Scientist: The target is a DUF6301 family protein from Nocardia: MRADVDGAARIARIAAEFTWTWTKADVPRFAMLADMGFIHDDAIGGVLLRPDLAFDSLCFVSDDARLLDRCGGAGESIVDFEVVVASSASGEDNSPPLPATLHREFSTRLTTELGARSTPVPGERAEADYWRREKVVISLLYRETAVYLEITNPRYQRFNEETARAGGGAPIPPT

The starting nanobody, numbered sequentially along its chain, is: EVQLVESGGGVVQPGGSLRLSCVASRINYDPLFMAWYRQTPGNQRDWLATITYLGRTKYADSVKGRFTVSRDNAKNTVYLQMNSLRPEDTALYYCRDLLFDYWGQGTLVTVSS

The predicted pose of the binder on its target:
């Protein structure tokens, strides 16, 4: 099992303090502040960053300028950063479920760093905790074998929540 | 060690369709960020499509509109549906886990009349 609770909190704090424009320029600017290296692999259809964590991990940066234009974000293109902050995968047989104590550690640590979790809104994911700000939504997504720190464009977050309410289920991914 | 296994390759005529599968060898492996590639002899692997855990997809211009990547998280399987196949789609097709940089062994697709 690999996890970095303190690294996740550091990245989350930097994200909460960052002056987001959600343009492509945010990617190198945020990566520099969060001490994330670019993974120079031209063949993935997106941007990969190596987050500064206690284990080899991954940050995937997603874009969707067409969606953001439809959501009132003309000129924006970046929708989120997805950071793996814990994983039970180790290259051995079977990746065991992450212990629930680890999920609580992450939640407690980010609550200390960011303050109280935001009040739940309709359409949000049940396996997640959210810290909503004017220019960024920071969340922890809890999965059986992984924990993600998500740093999300608020327009994209609202679109997903509204779509989930209308569709009665999981968020619809951007195209 | 996690092993990715591609399947579904074969011989098909131009205009035909194939569906490739990528299955992880372990029950509790969660393939979070997955991509499809292809390779012809003497060339580097060409990226075709990426799918994230939440199902967000991206495609290379050369296959956009013809290929569709999807996933079934309950089966730990990622699919590549290939439609309107052309002779230039003849290649060895691979899946890749972007998080751990695992690669499958490949499945051969031949588009020939």
């Amino acid at each position: 099992m690999r996890a970095d609770v303190d690294g996740a909190a550091r990245i989350a704090r930097i994200a909460a303090e960052f002056t987001w424009t959600w343009t492509k320029a945010d990617v190198p600017r945020f990566a520099m502040l969060a001490d994330m290296g670019f993974i120079h692999d031209d063949a993935i259809g997106g941007v990969l960053l190596r987050p500064d964590l206690a284990f080899d991990s991954l940050c995937f940066v997603s874009d969707d300028a067409r969606l953001l234009d439809r959501c009132g974000g003309a000129g924006e293109s970046i929708v989120d950063f997805e950071v793996v902050v814990a994983s039970s995968a180790s290259g051995e047989d079977n990746s065991p479920p992450l212990p629930a104590t680890l999920h609580r550690e992450f939640s407690t640590r980010l609550t200390t760093e960011l303050g109280a979790r935001s009040t739940p809104v309709p359409g949000e994911r049940a396996e997640a905790d959210y810290w909503r700000r004017e220019k960024v939504v920071i969340s922890l997504l809890y999965r059986e074998t992984a924990v993600y720190l998500e740093i999300t464009n608020p327009r994209y977050q609202r679109f997903n929540e509204e779509t989930a309410r209308a569709g009665g289920g999981a968020p619809i991914p951007p195209t | 060690e996690v092993q990715l296994v591609e399947s579904g390759g074969g011989v098909v005529q131009p205009g035909g369709s194939l569906r490739l599968s990528c299955v992880a060898s372990r029950i509790n492996y969660d393939p979070l960020f997955m991509a499809w590639y292809r390779q012809t002899p003497g060339n580097q692997r060409d990226w075709l499509a990426t799918i994230t855990y939440l199902g967000r997809t991206k495609y290379a211009d050369s296959v956009k509109g013809r290929f569709t990547v999807s996933r079934d998280n309950a089966k730990n399987t990622v699919y590549l549906q290939m439609n309107s196949l052309r002779p230039e789609d003849t290649a060895l097709y691979y899946c890749r886990d972007l998080l751990f940089d695992y690669w499958g062994q490949g499945t051969l697709v031949t588009v020939s009349s």

Colleague: All structures and outcomes here are computed predictions, not measurements.

Scientist: The first design has D30E in the binder's CDR1 and L99W in CDR3. D30 grazes target T145, and L99 packs against target S57 and L58. Does the pair damage binding?

Colleague: It doesn't; predicted binding is stable. E30 hydrogen-bonds to T145 and W99 also reaches target F55 and V84, but to no net benefit. The starting sequence remains the working design.

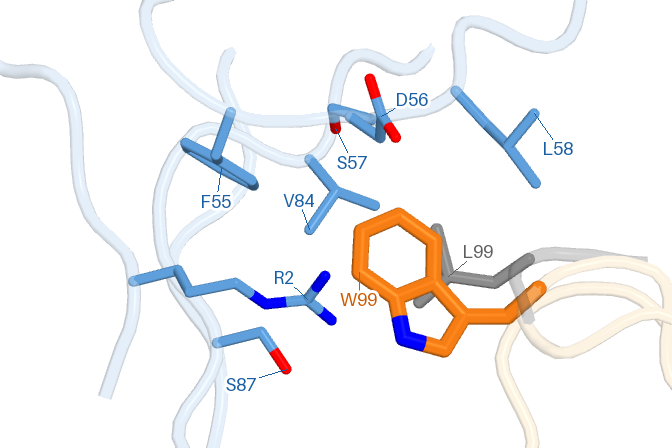
L99W near target F55, S57, L58 and V84, with old side chains gray, new ones orange and target residues blue. Throughout, dashed lines are the polar contacts of just the one model drawn; the text follows the consensus of the predictions, so the two can differ.

Scientist: Assume L99Y is introduced with L32M, where CDR1's leucine brushes target A146 and Y148. Is binding predicted to drop?

Colleague: No, it's predicted to rise, and both carry forward. M32 packs against target V84 and Y148, and Y99 against L58 and V84. Better coverage of this hydrophobic patch may explain it, though neither substitution can be credited alone.

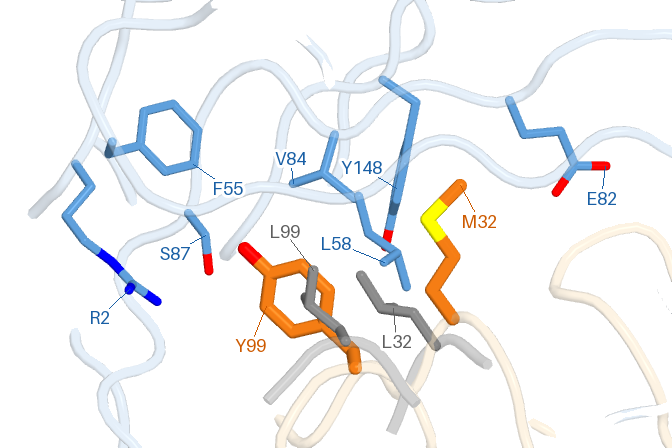
L32M and L99Y near target L58, V84 and Y148.

Scientist: Next are P31F in CDR1 and T57I in CDR2, where neither old residue steadily touches the target. Is affinity enhanced over the working design?

Colleague: Yes, it's predicted to be, and both stay. F31 lies against target A146 and Y148, and binder D30 gains a hydrogen bond to target E144's backbone. I57 makes no steady contact, so the ring's nonpolar packing is the likelier cause.

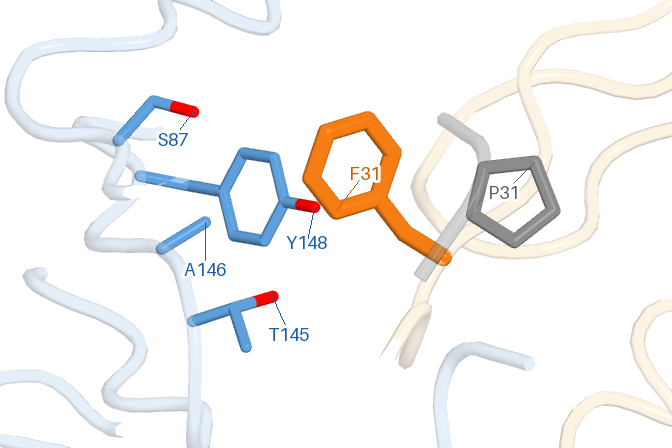
P31F beside target A146 and Y148.

Scientist: In CDR2, T52 packs on target F60 and hydrogen-bonds to E82, while L54 contacts target E82, L141, Y148 and E150. T52Y with L54Y: keep or toss?

Colleague: Toss; predicted binding is far worse, with no reliable pose. Two tyrosines probably overcrowd a closely fitted surface.

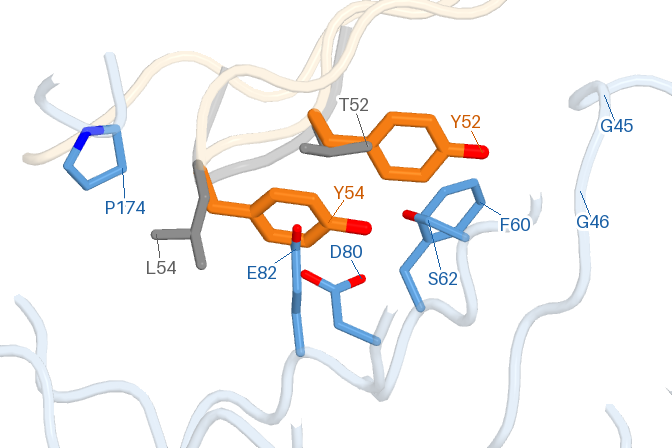
T52Y and L54Y laid onto the earlier pose, near target F60, D80 and E82.

Scientist: CDR3's F100 rests on the target loop of A89, S90 and G91. Assess whether F100Y harms binding.

Colleague: It does; predicted binding suffers. Y100 hydrogen-bonds to A89's backbone but no longer packs on S90 or G91, and binder F31 loses target A146 and Y148. The new bond apparently can't repay the lost packing.

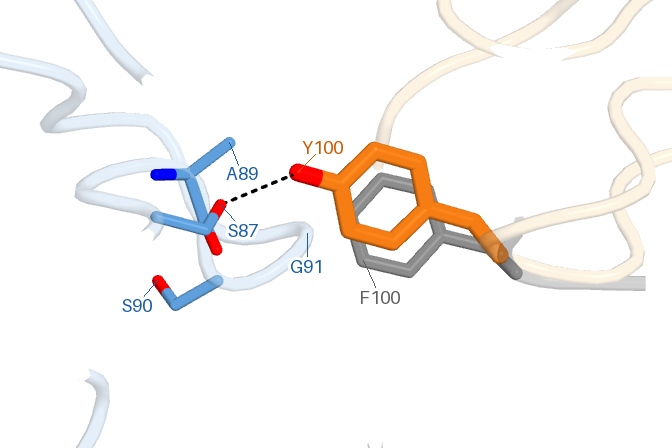
F100Y beside target A89, S90 and G91.

Scientist: G55 in CDR2 has no steady contact, and R96 in CDR3 forms a salt bridge with target D41. With G55N and R96D, is binding expected to fall?

Colleague: Yes, it's predicted to fall sharply, and no dependable pose emerges. An aspartate facing D41 would turn attraction into repulsion, and losing glycine may also strain CDR2.

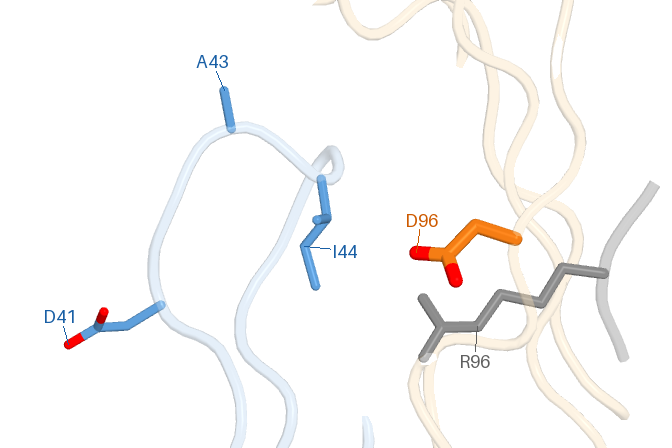
R96D near target D41, A43 and I44.

Scientist: Binder D30 now packs along target R143, E144 and T145, hydrogen-bonding to the last two, though E144 shares its charge. Does D30M enhance affinity?

Colleague: No, predicted affinity is diminished. M30 has no steady contact, and binder F31 comes off target A146 and Y148. The aspartate's hydrogen bonds seem to anchor CDR1, outweighing the repulsion.

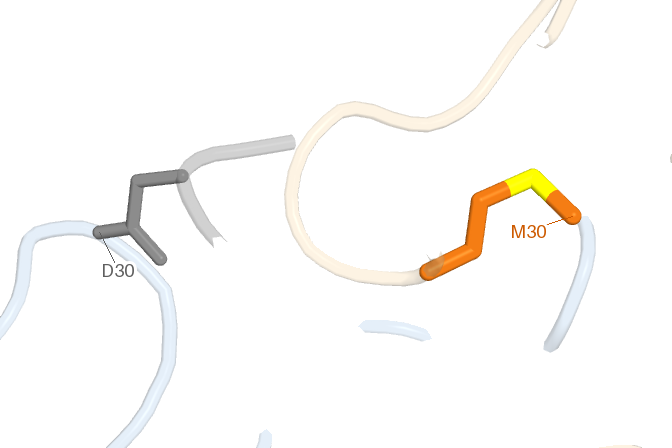
D30M with the old binder laid onto the new pose, and no target residue close enough to draw.

Scientist: What about D30Y with N28L, where CDR1's asparagine grazes target S95 and T145? Keep or toss?

Colleague: Toss; modelled binding worsens. L28 makes no steady contact and Y30 only skims T145. Losing the aspartate's hydrogen bonds is again the likely cost.

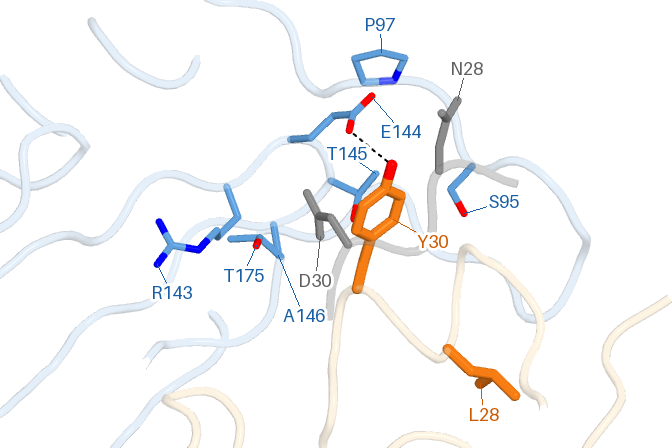
N28L and D30Y near target S95, E144 and T145.

Scientist: In CDR3, L98 lightly touches target I44 and L58, and F100 covers target A89 to G91. Do L98N and F100S damage binding?

Colleague: They do, severely, in the prediction. The pose shifts, S100 loses contact, and N98 just brushes target H40, I44 and L48. Smaller polar side chains probably give up the nonpolar packing that seats CDR3.

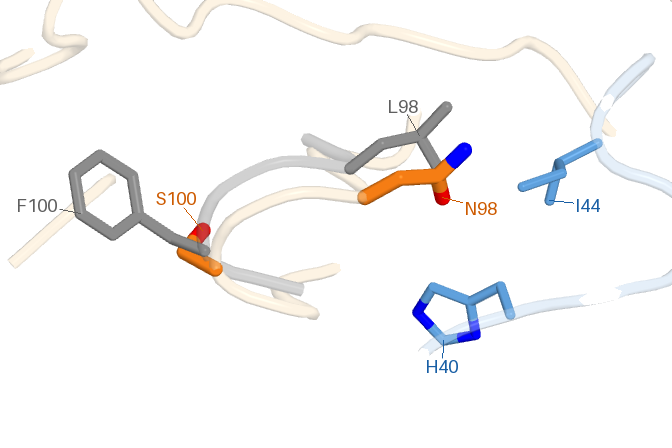
L98N and F100S near target H40 and I44, with the old binder laid onto the new pose.

Scientist: Suppose N28L comes with I27N, where CDR1's isoleucine grazes target N94 and S95. Does predicted binding drop?

Colleague: No, it stays level, so the working design stands. N27 grazes the same residues and L28 has no steady partner. That points to D30Y as the culprit in the earlier pair.

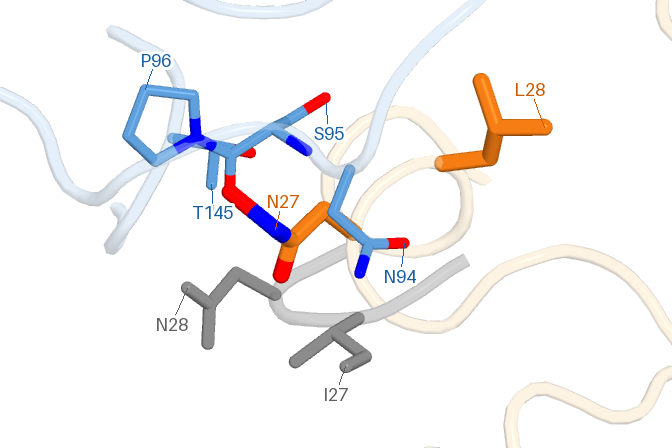
I27N and N28L near target N94, S95 and T145, with the old binder laid onto the new pose.

Scientist: Binder F31 packs on target A146 and Y148, and T52 contacts target F60 and E82. Do F31P and T52I improve affinity?

Colleague: No, computed affinity declines. P31 loses contact, while I52 keeps F60 but cannot hydrogen-bond to E82. Either loss could be responsible.

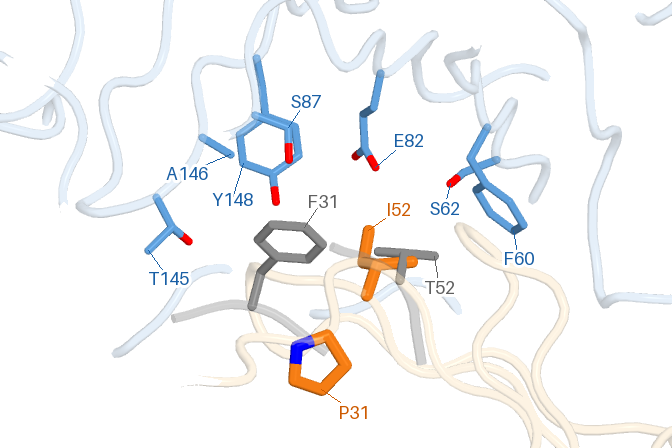
F31P and T52I near target F60, E82, A146 and Y148.

Scientist: CDR2's R56 packs against target V79 and Y156 and hydrogen-bonds to Y156. R56L: keep or toss?

Colleague: Toss; predicted binding weakens. L56 packs against target S62, V79 and Y156, but the hydrogen bond goes. With target D64 and D80 nearby, a positive, polar tip probably suits this spot better.

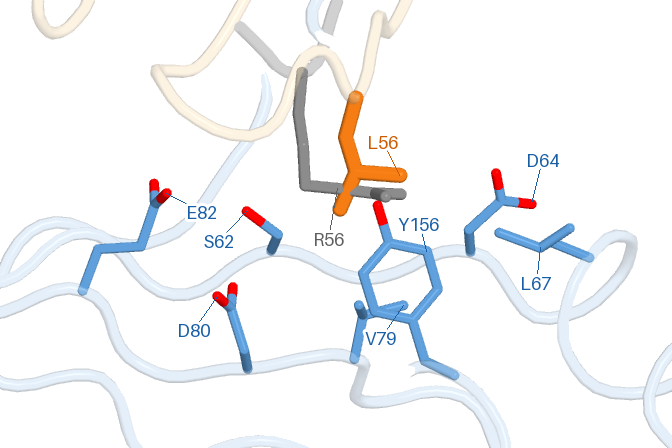
R56L near target D64, V79, D80 and Y156.

Scientist: CDR1's R26 rests on target G91. Assess whether R26K hurts binding alongside R96D, which replaces target D41's salt-bridge partner.

Colleague: It does; binding is predicted to suffer. K26 makes a backbone hydrogen bond with target N94, but D96 has no steady contact. Both designs with R96D lose ground, suggesting the bridge matters, though neither isolates it.

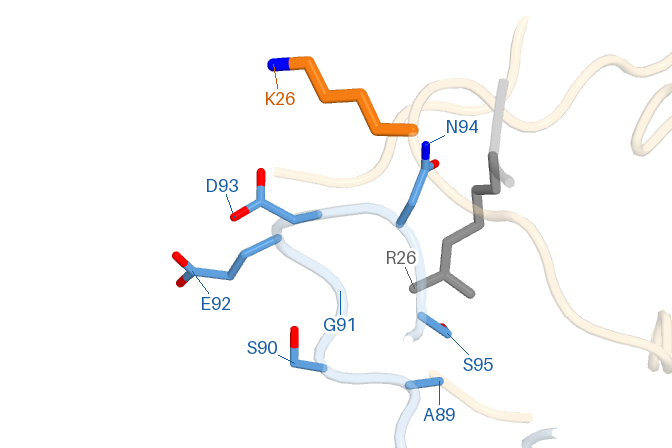
R26K beside target G91 and N94.

Scientist: Assume I27N alone, at that light contact with target N94 and S95. Is binding predicted to drop?

Colleague: No, it's predicted to hold, and the working design is unchanged. N27 brushes target D93, N94 and S95, so this position seems peripheral.

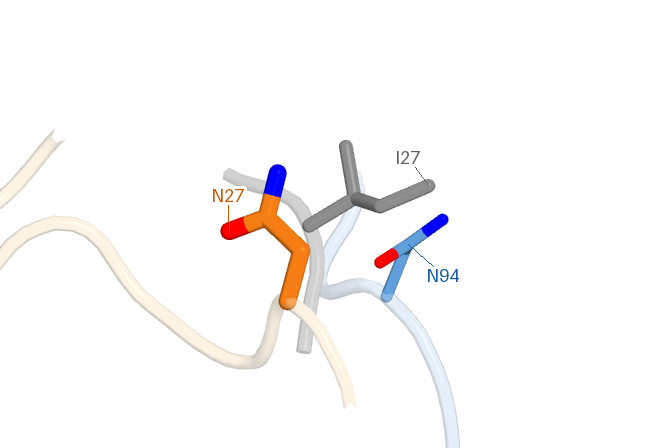
I27N beside target N94.

Scientist: Binder L98 skims target I44 and L58, and Y99 packs on target L58 and V84. Do L98Q and Y99R enhance affinity?

Colleague: No, predicted affinity is greatly diminished, with no trustworthy pose. An amide and a charge are probably poor partners for these hydrophobic residues.

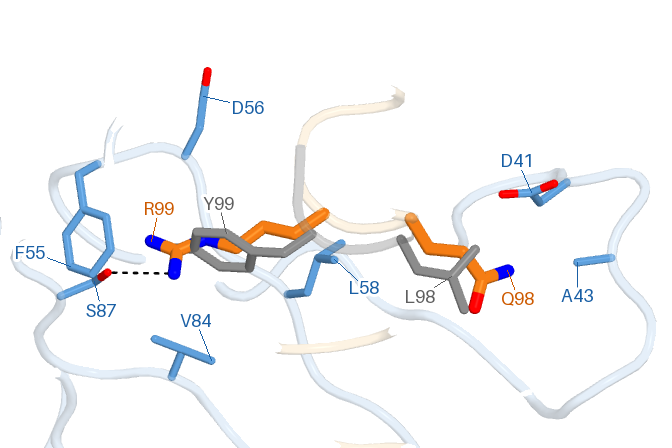
L98Q and Y99R near target A43, L58 and V84.

Scientist: CDR2's K58 forms a salt bridge with target D63, packs on G45 and hydrogen-bonds to its backbone. K58S: keep or toss?

Colleague: Keep; predicted binding improves greatly, making this the working design. S58 hardly touches G45, so local contacts don't explain it. Elsewhere, binder F31 gains target V84, and D30's backbone hydrogen-bonds to target Y148. Perhaps removing lysine lets the nanobody settle better.

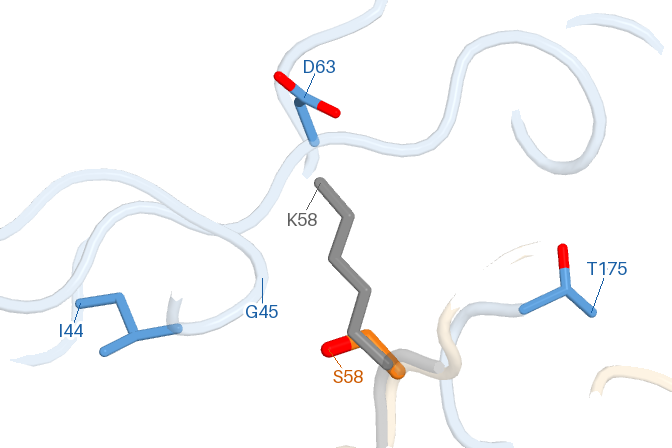
K58S near target G45 and D63.

Scientist: Binder N28 now packs on target T145, and S58 just touches target G45. Do N28K and S58Q damage binding?

Colleague: They don't; predicted binding improves, and both stay. K28 forms a salt bridge with target E144, and Q58 hydrogen-bonds to the backbones of target G45 and D63. Either could help, and glutamine's fit suggests that length alone wasn't lysine's problem at 58.

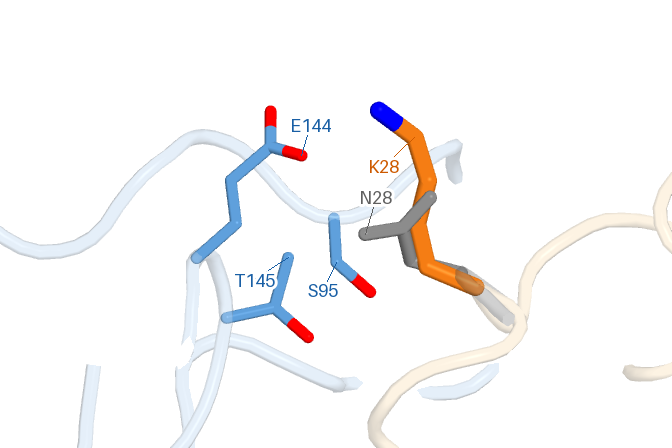
N28K near target E144 and T145.

Scientist: Which design is best overall?

Colleague: That last one, carrying N28K, P31F, L32M, T57I, K58Q and L99Y. It has a confident modelled interface and is predicted to bind far better than the start: EVQLVESGGGVVQPGGSLRLSCVASRIKYDFMFMAWYRQTPGNQRDWLATITYLGRIQYADSVKGRFTVSRDNAKNTVYLQMNSLRPEDTALYYCRDLYFDYWGQGTLVTVSS

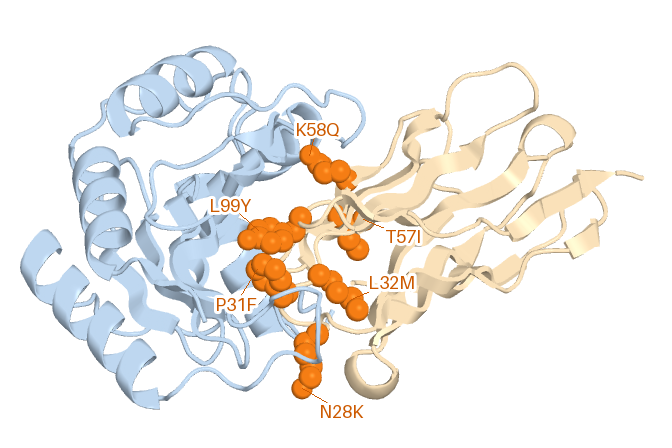
The final complex, with the target pale blue, the binder pale orange and side chains that differ from the start as orange spheres.

Scientist: So what does this target want from a binder?

Colleague: The predictions favor nonpolar packing at the center and matched polar groups around it. Binder F31 covers target V84, A146 and Y148, F33 covers L58 and F60, L98 and Y99 meet I44 and L58, and F100 lies on A89 to G91. Around them, the predictions favor aspartate at 30 to hydrogen-bond with the target's E144–T145 loop, threonine at 52 for target E82, and positive residues at 28, 56 and 96 facing target E144, D64 and D41. At 58, neutral polar serine or glutamine is preferred to lysine, salt bridge notwithstanding.

They argue against paired tyrosines at 52 and 54, swapping CDR3's nonpolar packing for polar side chains, an acid at 96, and hydrophobic replacements at 30 or 56. Several of these lessons rest on paired substitutions, so each position's share remains uncertain.